User: The target is a WG repeat-containing protein.

Target sequence: MDEETLNLLPCALETRHGATYVVARYLPKLFGGERGPLVARILPGSGWSYIDRSGKVVVRHVAIMDNYASEFHYGLVRVNQDGKWGLADQEGRLVVPPSYDGILDYQPGVGWKVCTGCRSKTDGEHSWFEGGDWITLDRRGRKIR

Starting minibinder: NNEVFIKNVDKLEAFVNKIIKKKRKGGSTKEIEEIIAEIEKELAKLKKLKDKLEAAVKAGADPEKIAKLKKNAEGNFQLVEFLLSKLIQQ

Modelled complex:
């Protein structure tokens, strides 16, 4: 069986100066067809993660949308750590720390809808939130007054 | 490009089954069976996504719908590969 064709081995990771990197030999595989500064991959210990072109693991615990990593909108991406939702920027800073029980994907003309006290539901293909108290954050992750 | 992905799902399924058979023949543990159950669940989901993608391509569906189905299936494919690597390391 041709392991290279199936891409069966996870990327190897190493730590340099307190940051985590994908080992350099895997970088052509990650960025061979990618134009952007970041690529999404499932990594050991951090789930879906965004990795930059130097191999640095920039954003960890990226929230899943349709079996894939959530995408950035206005420089922010949804993260989910232990059931709590937040927003991280493209440098990995937690603009909104994981504290909400749900965050909907960015809605043009509306913003980021966030909830407390809601519950996540799924039918195996789609996911949604039920109940809870909802407010809206602007594109920068700040509460709208 | 869609045809290559669809064939790769079939290849992954065949390889998964071969590895599961090998691991069970060598003596299964609770940990091995838990990983196998997770792989089988995700592989079944991947096969359904592959069938949906194949049907949408054949029907000439909206290109945006086809692209979304493919990305969804690619994410699940990556998960199956990750789980299979965990099984191999047992």
């Amino acid at each position: 069986m041709d392991e290279e064709t199936l891409n069966l081995l996870p990327c190897a990771l190493e730590t340099r100066h307190g940051a985590t990197y994908v080992v350099a030999r895997y970088l052509p595989k990650l960025f061979g067809g990618e134009r952007g500064p970041l690529v999404a991959r499932i990594l050991p210990g951090s789930g879906w993660s965004y990795i930059d072109r130097s191999g640095k693991v920039v954003v960890r615990h990226v929230a899943i949308m349709d079996n894939y990593a959530s995408e950035f909108h206005y420089g922010l991406v949804r993260v989910n750590q232990d059931g709590k939702w937040g927003l991280a920027d493209q440098e990995g800073r937690l603009v909104v720390p994981p504290s909400y029980d749900g965050i909907l994907d960015y809605q043009p003309g509306v913003g980021w809808k966030v909830c407390t006290g809601c519950r996540s539901k799924t039918d195996g293909e789609h996911s949604w939130f039920e109940g809870g108290d909802w407010i809206t954050l602007d594109r920068r992750g700040r509460k709208i007054r | 490009n869609n045809e290559v992905f669809i064939k790769n799902v079939d290849k992954l399924e065949a390889f998964v089954n071969k590895i599961i058979k090998k691991k069970r023949k060598g003596g299964s543990t609770k940990e091995i069976e838990e990983i196998i159950a997770e792989i089988e669940k995700e592989l079944a989901k991947l096969k359904k996504l592959k069938d949906k993608l194949e049907a949408a391509v054949k029907a000439g569906a909206d290109p945006e719908k086809i692209a979304k189905l493919k990305k969804n299936a690619e994410g699940n494919f990556q998960l199956v590969e990750f789980l299979l690597s965990k099984l191999i390391q047992q």

All structures and mutation effects here are inferred from computer predictions, not measured.

What does changing the binder's phenylalanine 82 to leucine do?

Model: It is predicted to stabilize the complex and is carried forward. Leu82, on helix 3, rests against the target's Ile42 and Pro44 just as the ring does, so a smaller side chain may fit this hydrophobic patch better. Elsewhere, binder Asn72 and Asn76 gain hydrogen bonds with target Asn67, and binder Glu81 pairs with target Lys29, while binder Leu79 eases off Ile42.

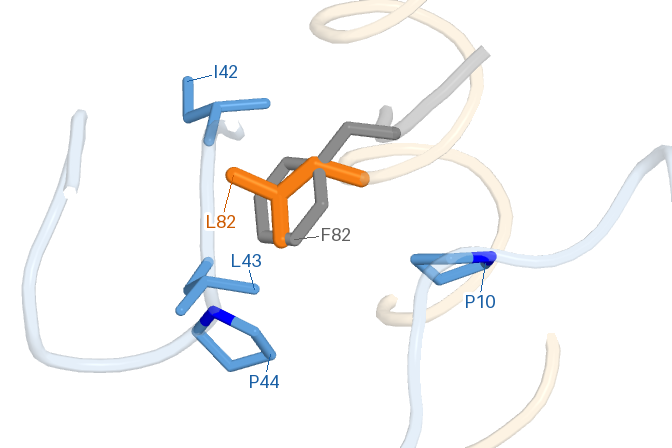
Phenylalanine 82 to leucine, with the old side chain gray, the new one orange, and target Pro10, Ile42, Leu43 and Pro44 blue. In every panel, a dashed line is a polar contact in that particular model; the description keeps to bonds found in a majority of the models.

User: Building on that, what about lysine 71 to isoleucine?

Model: The calculation strongly disfavors it. Lys71, on helix 3, lies against target Tyr68 and forms a salt bridge with target Glu71. Isoleucine is shorter and uncharged, which may be why the binder can no longer be placed reliably.

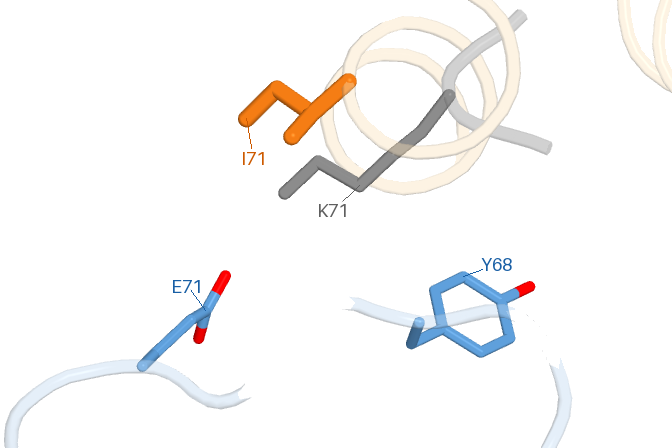
Lysine 71 to isoleucine, beside target Tyr68 and Glu71.

User: And glutamate 81 to tyrosine?

Model: This is expected to be a weaker binder than the best design so far. On helix 3, Glu81 touches target Leu8 and pairs with the target's positively charged Lys29 and Arg41. Tyrosine trades these for contact with target Leu9 and Pro10, apparently a poor exchange, and the binder's hydrogen bonds from Asn72 and Asn76 to target Asn67 also disappear.

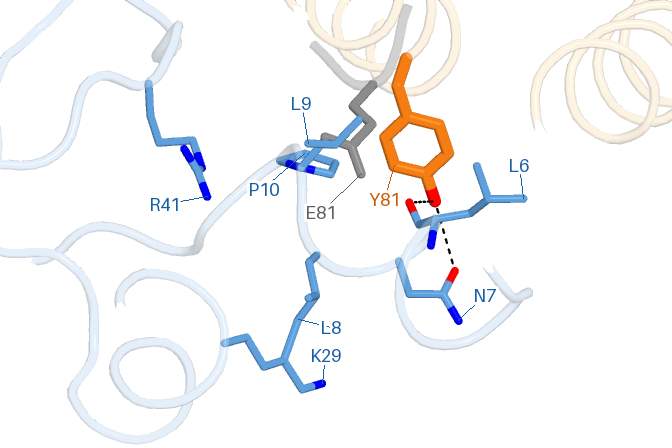
Glutamate 81 to tyrosine, with target Leu8, Leu9, Pro10, Lys29 and Arg41.

User: What if one round combines asparagine 72 to phenylalanine with leucine 79 to aspartate?

Model: The pair is predicted to impair binding severely. Before the change, these helix 3 residues offer a backbone hydrogen bond with target Asn67 and a light touch on target Ile42, respectively. Afterward, no dependable arrangement emerges. Either the bulky ring or a charge beside hydrophobic Ile42 could be responsible.

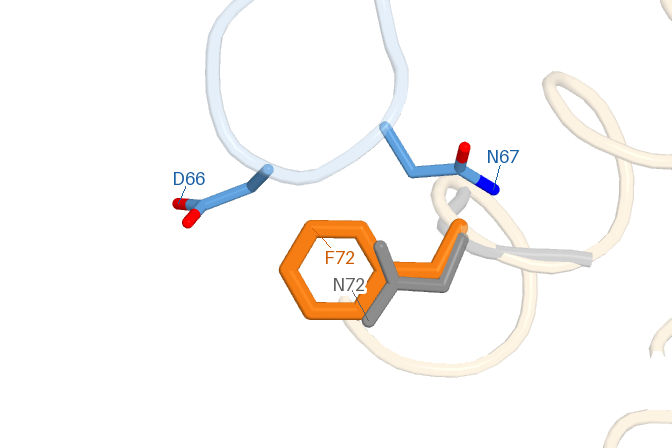
Asparagine 72 to phenylalanine, overlaid on the earlier pose near target Asp66 and Asn67.

User: How does glutamate 81 to glutamine fare?

Model: The calculation favors it, making this the best design so far. Gln81 gives up the salt bridges to target Lys29 and Arg41, but hydrogen-bonds to the target's backbone at Asn7 and Leu8 and nestles against Leu8 and Pro10. Unlike glutamate, its amide can donate hydrogen bonds, which probably suits this stretch of backbone.

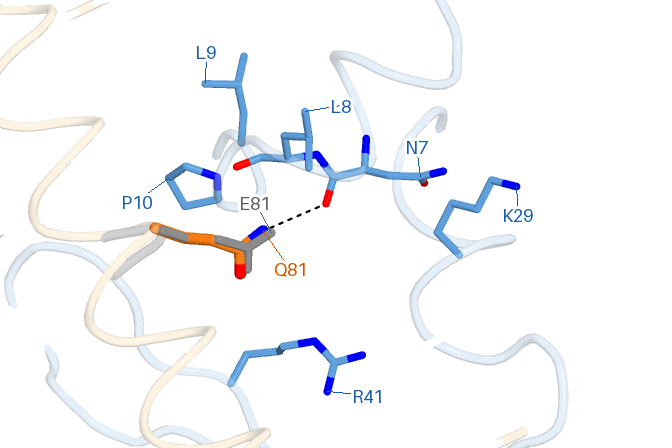
Glutamate 81 to glutamine, with target Asn7, Leu8, Pro10, Lys29 and Arg41.

User: What about lysine 71 to leucine?

Model: It is predicted to destabilize the complex greatly. Leucine keeps the contact with target Tyr68 but loses the salt bridge to target Glu71. Together with the isoleucine result, this suggests that the positive charge matters here.

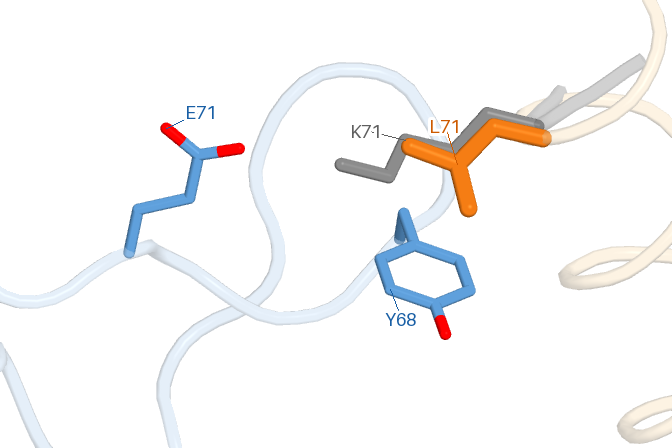
Lysine 71 to leucine, beside target Tyr68 and Glu71.

User: And glutamine 78 to tyrosine?

Model: This mutation is predicted to improve binding and is kept. Gln78, on helix 3, contacts target Arg41, Ile42 and Trp48 and hydrogen-bonds to the Ile42 backbone. Tyrosine instead hydrogen-bonds to Arg41 and sits among target Arg41, Trp48 and Tyr68. A ring with a polar tip plausibly suits these aromatic and charged neighbors.

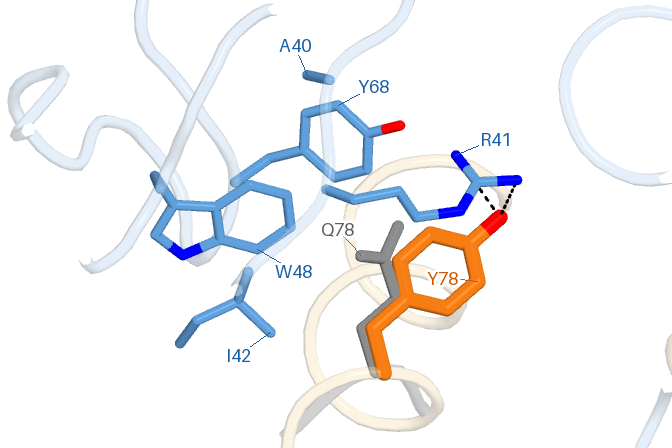
Glutamine 78 to tyrosine, among target Arg41, Ile42, Trp48 and Tyr68.

User: What comes of asparagine 72 to valine with leucine 79 to glutamine?

Model: A much weaker binder is expected. Val72 retains the backbone hydrogen bond with target Asn67 and adds contact with target Asp66, while Gln79, like leucine, only grazes target Ile42. The contacts don't explain the drop, and neither mutation can be singled out.

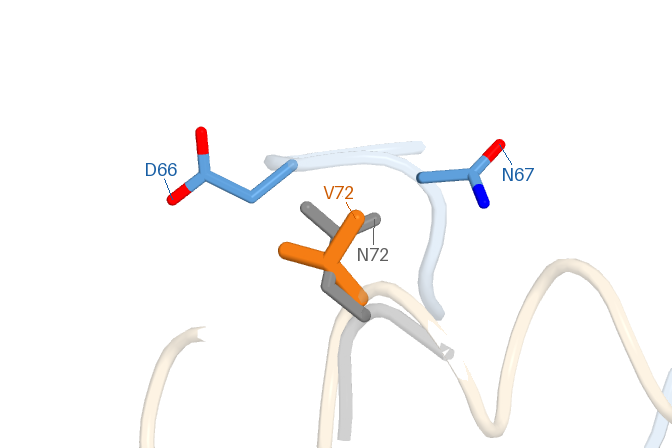
Asparagine 72 to valine, near target Asp66 and Asn67.

User: How about leucine 84 to glutamine?

Model: It is heavily disfavored by the calculation. Neither side chain at this helix 3 position touches the target consistently, yet the binder shifts. Its Leu12 and Phe15 leave target Leu8, and its Gln81 loses the bond to target Asn7. Leucine may help hold the binder's own helices together.

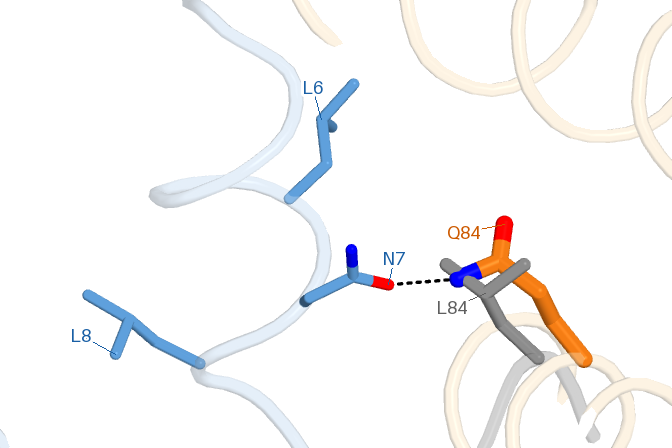
Leucine 84 to glutamine, with target Leu6, Asn7 and Leu8.

User: What does glycine 75 to alanine do?

Model: It is predicted to impair binding sharply. Gly75, on helix 3, just brushes target Trp48, Asn67 and Tyr68. Alanine presses against both rings, but the binder moves, separating its Tyr78 from target Tyr68 and its Leu82 from target Ile42. There seems to be no room for even a methyl group.

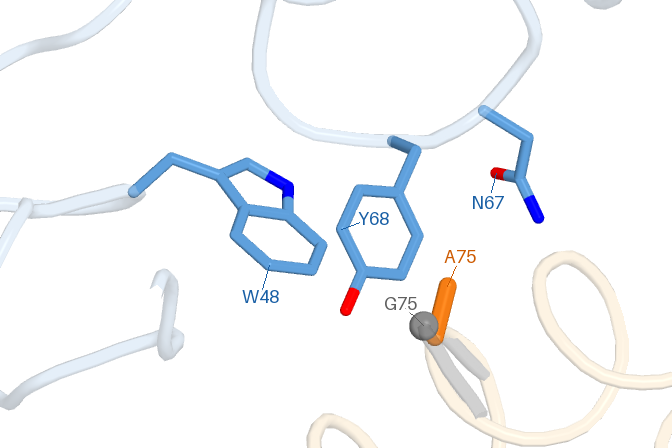
Glycine 75 to alanine, facing target Trp48, Asn67 and Tyr68.

User: And leucine 82 to isoleucine?

Model: This is expected to be a far weaker binder. Isoleucine keeps leucine's contacts with target Ile42 and Pro44 and adds target Pro10 and Leu43, so the contacts give no clear reason. Its branching next to the backbone may suit the helix or the patch less well.

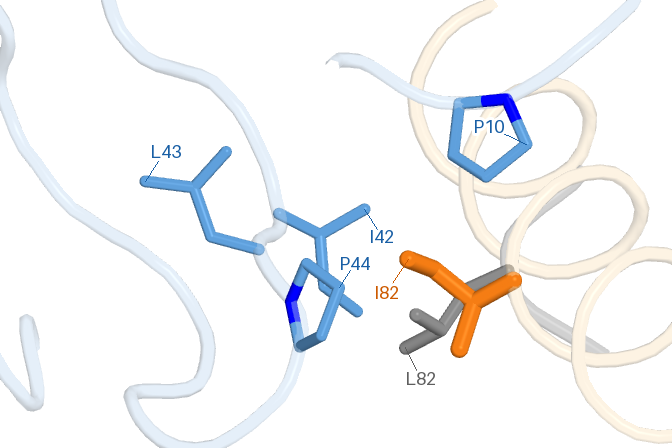
Leucine 82 to isoleucine, with target Pro10, Ile42, Leu43 and Pro44.

User: What about tyrosine 78 to isoleucine?

Model: A large destabilization of the complex is predicted. Tyr78 hydrogen-bonds to target Arg41 and lies against target Trp48 and Tyr68, whereas the isoleucine variant has no trustworthy placement. Isoleucine lacks the reach and polar tip of both tyrosine and glutamine, which may account for this.

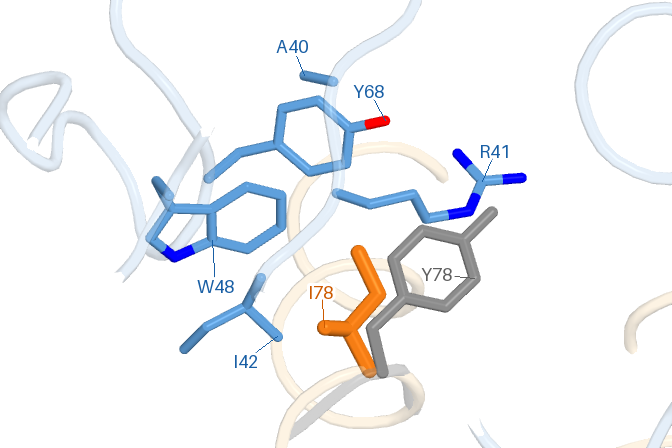
Tyrosine 78 to isoleucine, overlaid on the earlier pose among target Arg41, Trp48 and Tyr68.

User: How does phenylalanine 15 to serine, on helix 1, turn out?

Model: The calculation disfavors it by a wide margin. Phe15 covers target Leu8 and Leu9, and with serine the binder's position becomes uncertain. A small polar side chain presumably cannot replace that hydrophobic cover.

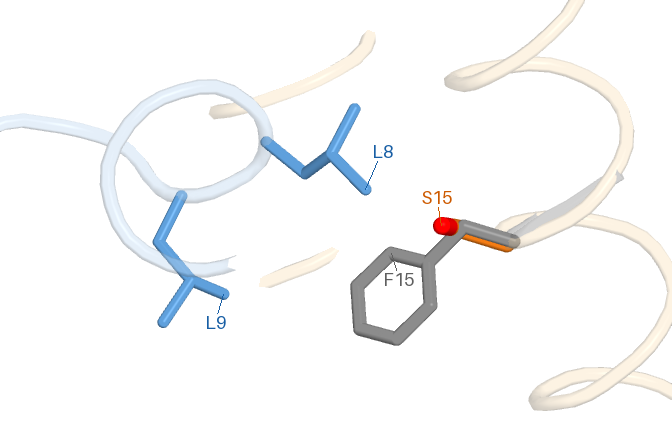
Phenylalanine 15 to serine, overlaid on the earlier pose beside target Leu8 and Leu9.

User: And a round with only asparagine 72 to isoleucine?

Model: Binding is predicted to be badly impaired. The backbone hydrogen bond with target Asn67 disappears, isoleucine merely skims target Asp66 and Asn67, and the binder shifts. This polar loop may prefer a polar partner, consistent with the double mutations that put phenylalanine or valine here.

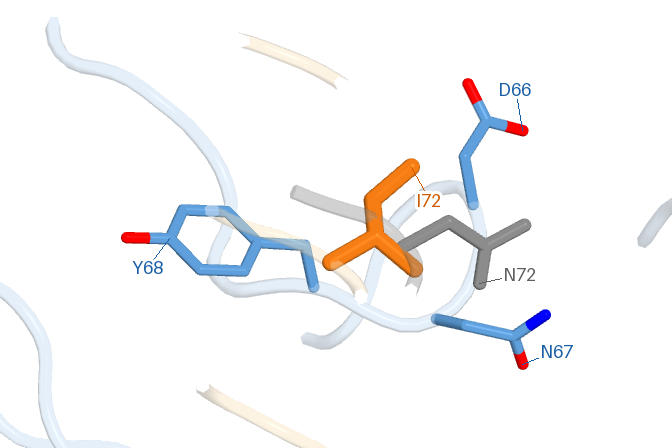
Asparagine 72 to isoleucine, near target Asp66, Asn67 and Tyr68.

User: What about glutamine 81 to tyrosine?

Model: This is predicted to destabilize the complex severely. Gln81 bonds to the target's backbone at Asn7 and Leu8, while the tyrosine variant yields no convincing bound structure. Tyrosine now trails both glutamate and glutamine here, suggesting that its ring is too bulky.

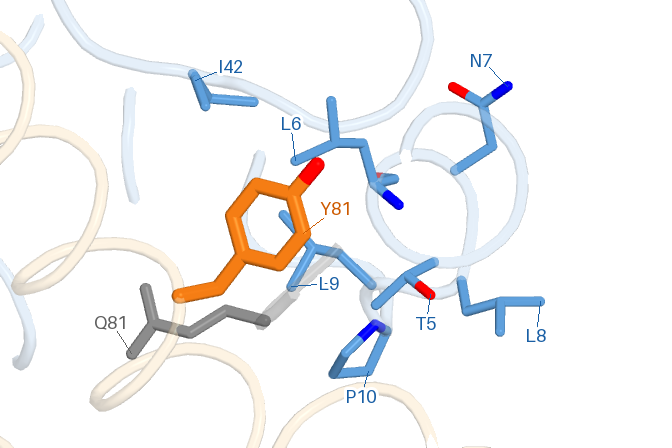
Glutamine 81 to tyrosine, with target Asn7, Leu8, Leu9 and Pro10.

User: What happens with phenylalanine 77 to threonine?

Model: The variant is expected to be a much weaker binder. Neither residue at this helix 3 position makes lasting contact with the target, but the binder moves and its Gln81 slips off target Pro10. The ring may support the binder's own fold.

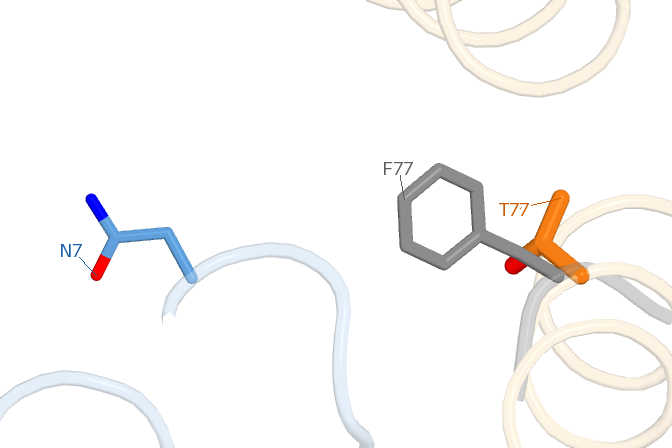
Phenylalanine 77 to threonine, with target Asn7.

User: And phenylalanine 77 to tyrosine?

Model: It is also strongly disfavored by the calculation. Tyrosine likewise stays mostly clear of the target, yet the binder shifts, its Tyr78 leaving target Trp48 and its Gln81 losing the bond to target Asn7. A ring alone seems insufficient, so the position may need a fully nonpolar side chain.

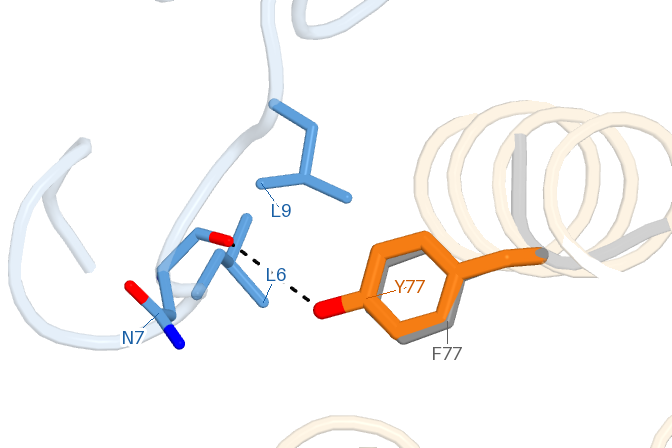
Phenylalanine 77 to tyrosine, with the earlier binder overlaid on the new pose near target Leu6, Asn7 and Leu9.

User: What about glutamate 74 to serine together with asparagine 76 to valine?

Model: This helix 3 pair is predicted to improve binding, and both mutations are kept. Ser74, like glutamate, only grazes target Tyr68, while Val76 rests against target Asn67 in place of a hydrogen bond. Binder Lys11 gains a salt bridge with target Glu4, binder Asn72 settles against Asn67, and binder Leu82 reaches target Leu43. The binder may be better seated overall, though neither mutation can be credited alone.

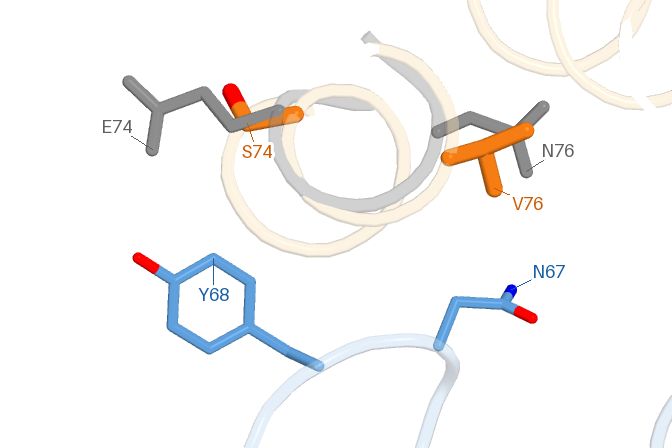
Asparagine 76 to valine and glutamate 74 to serine, beside target Asn67 and Tyr68.

User: Which design is best overall?

Model: The one combining Ser74, Val76, Tyr78, Gln81 and Leu82. It is expected to be a far stronger binder than the starting design, and its interface is predicted with confidence.

Its sequence: NNEVFIKNVDKLEAFVNKIIKKKRKGGSTKEIEEIIAEIEKELAKLKKLKDKLEAAVKAGADPEKIAKLKKNASGVFYLVQLLLSKLIQQ

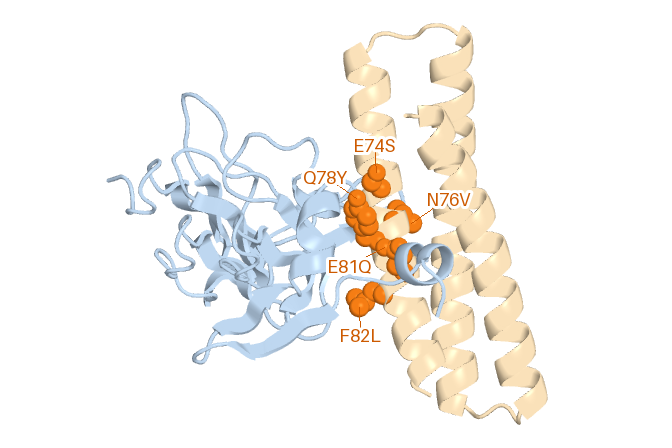
The whole final complex, with the target pale blue, the binder pale orange, and side chains that differ from the start as orange spheres.

User: What does this target want from a binder?

Model: The predictions favor an interface carried by helix 3. They prefer a positive charge at binder position 71 for target Glu71, asparagine at 72 for target Asn67, and tyrosine at 78 for target Arg41, Trp48 and Tyr68. Farther along, they favor an amide at 81 for the target's backbone at Asn7 and Leu8, and leucine at 82 for target Ile42, Leu43 and Pro44. On helix 1, a large hydrophobic residue at 15 covers target Leu8. Binder Ser74 and Val76 are favored as a pair.

The predictions argue against hydrophobic replacements at binder positions 71 and 72, added bulk at Gly75, isoleucine at 78 or 82, and tyrosine at 81. They also disfavor making the binder's Phe77 or Leu84 more polar, even though neither steadily touches the target.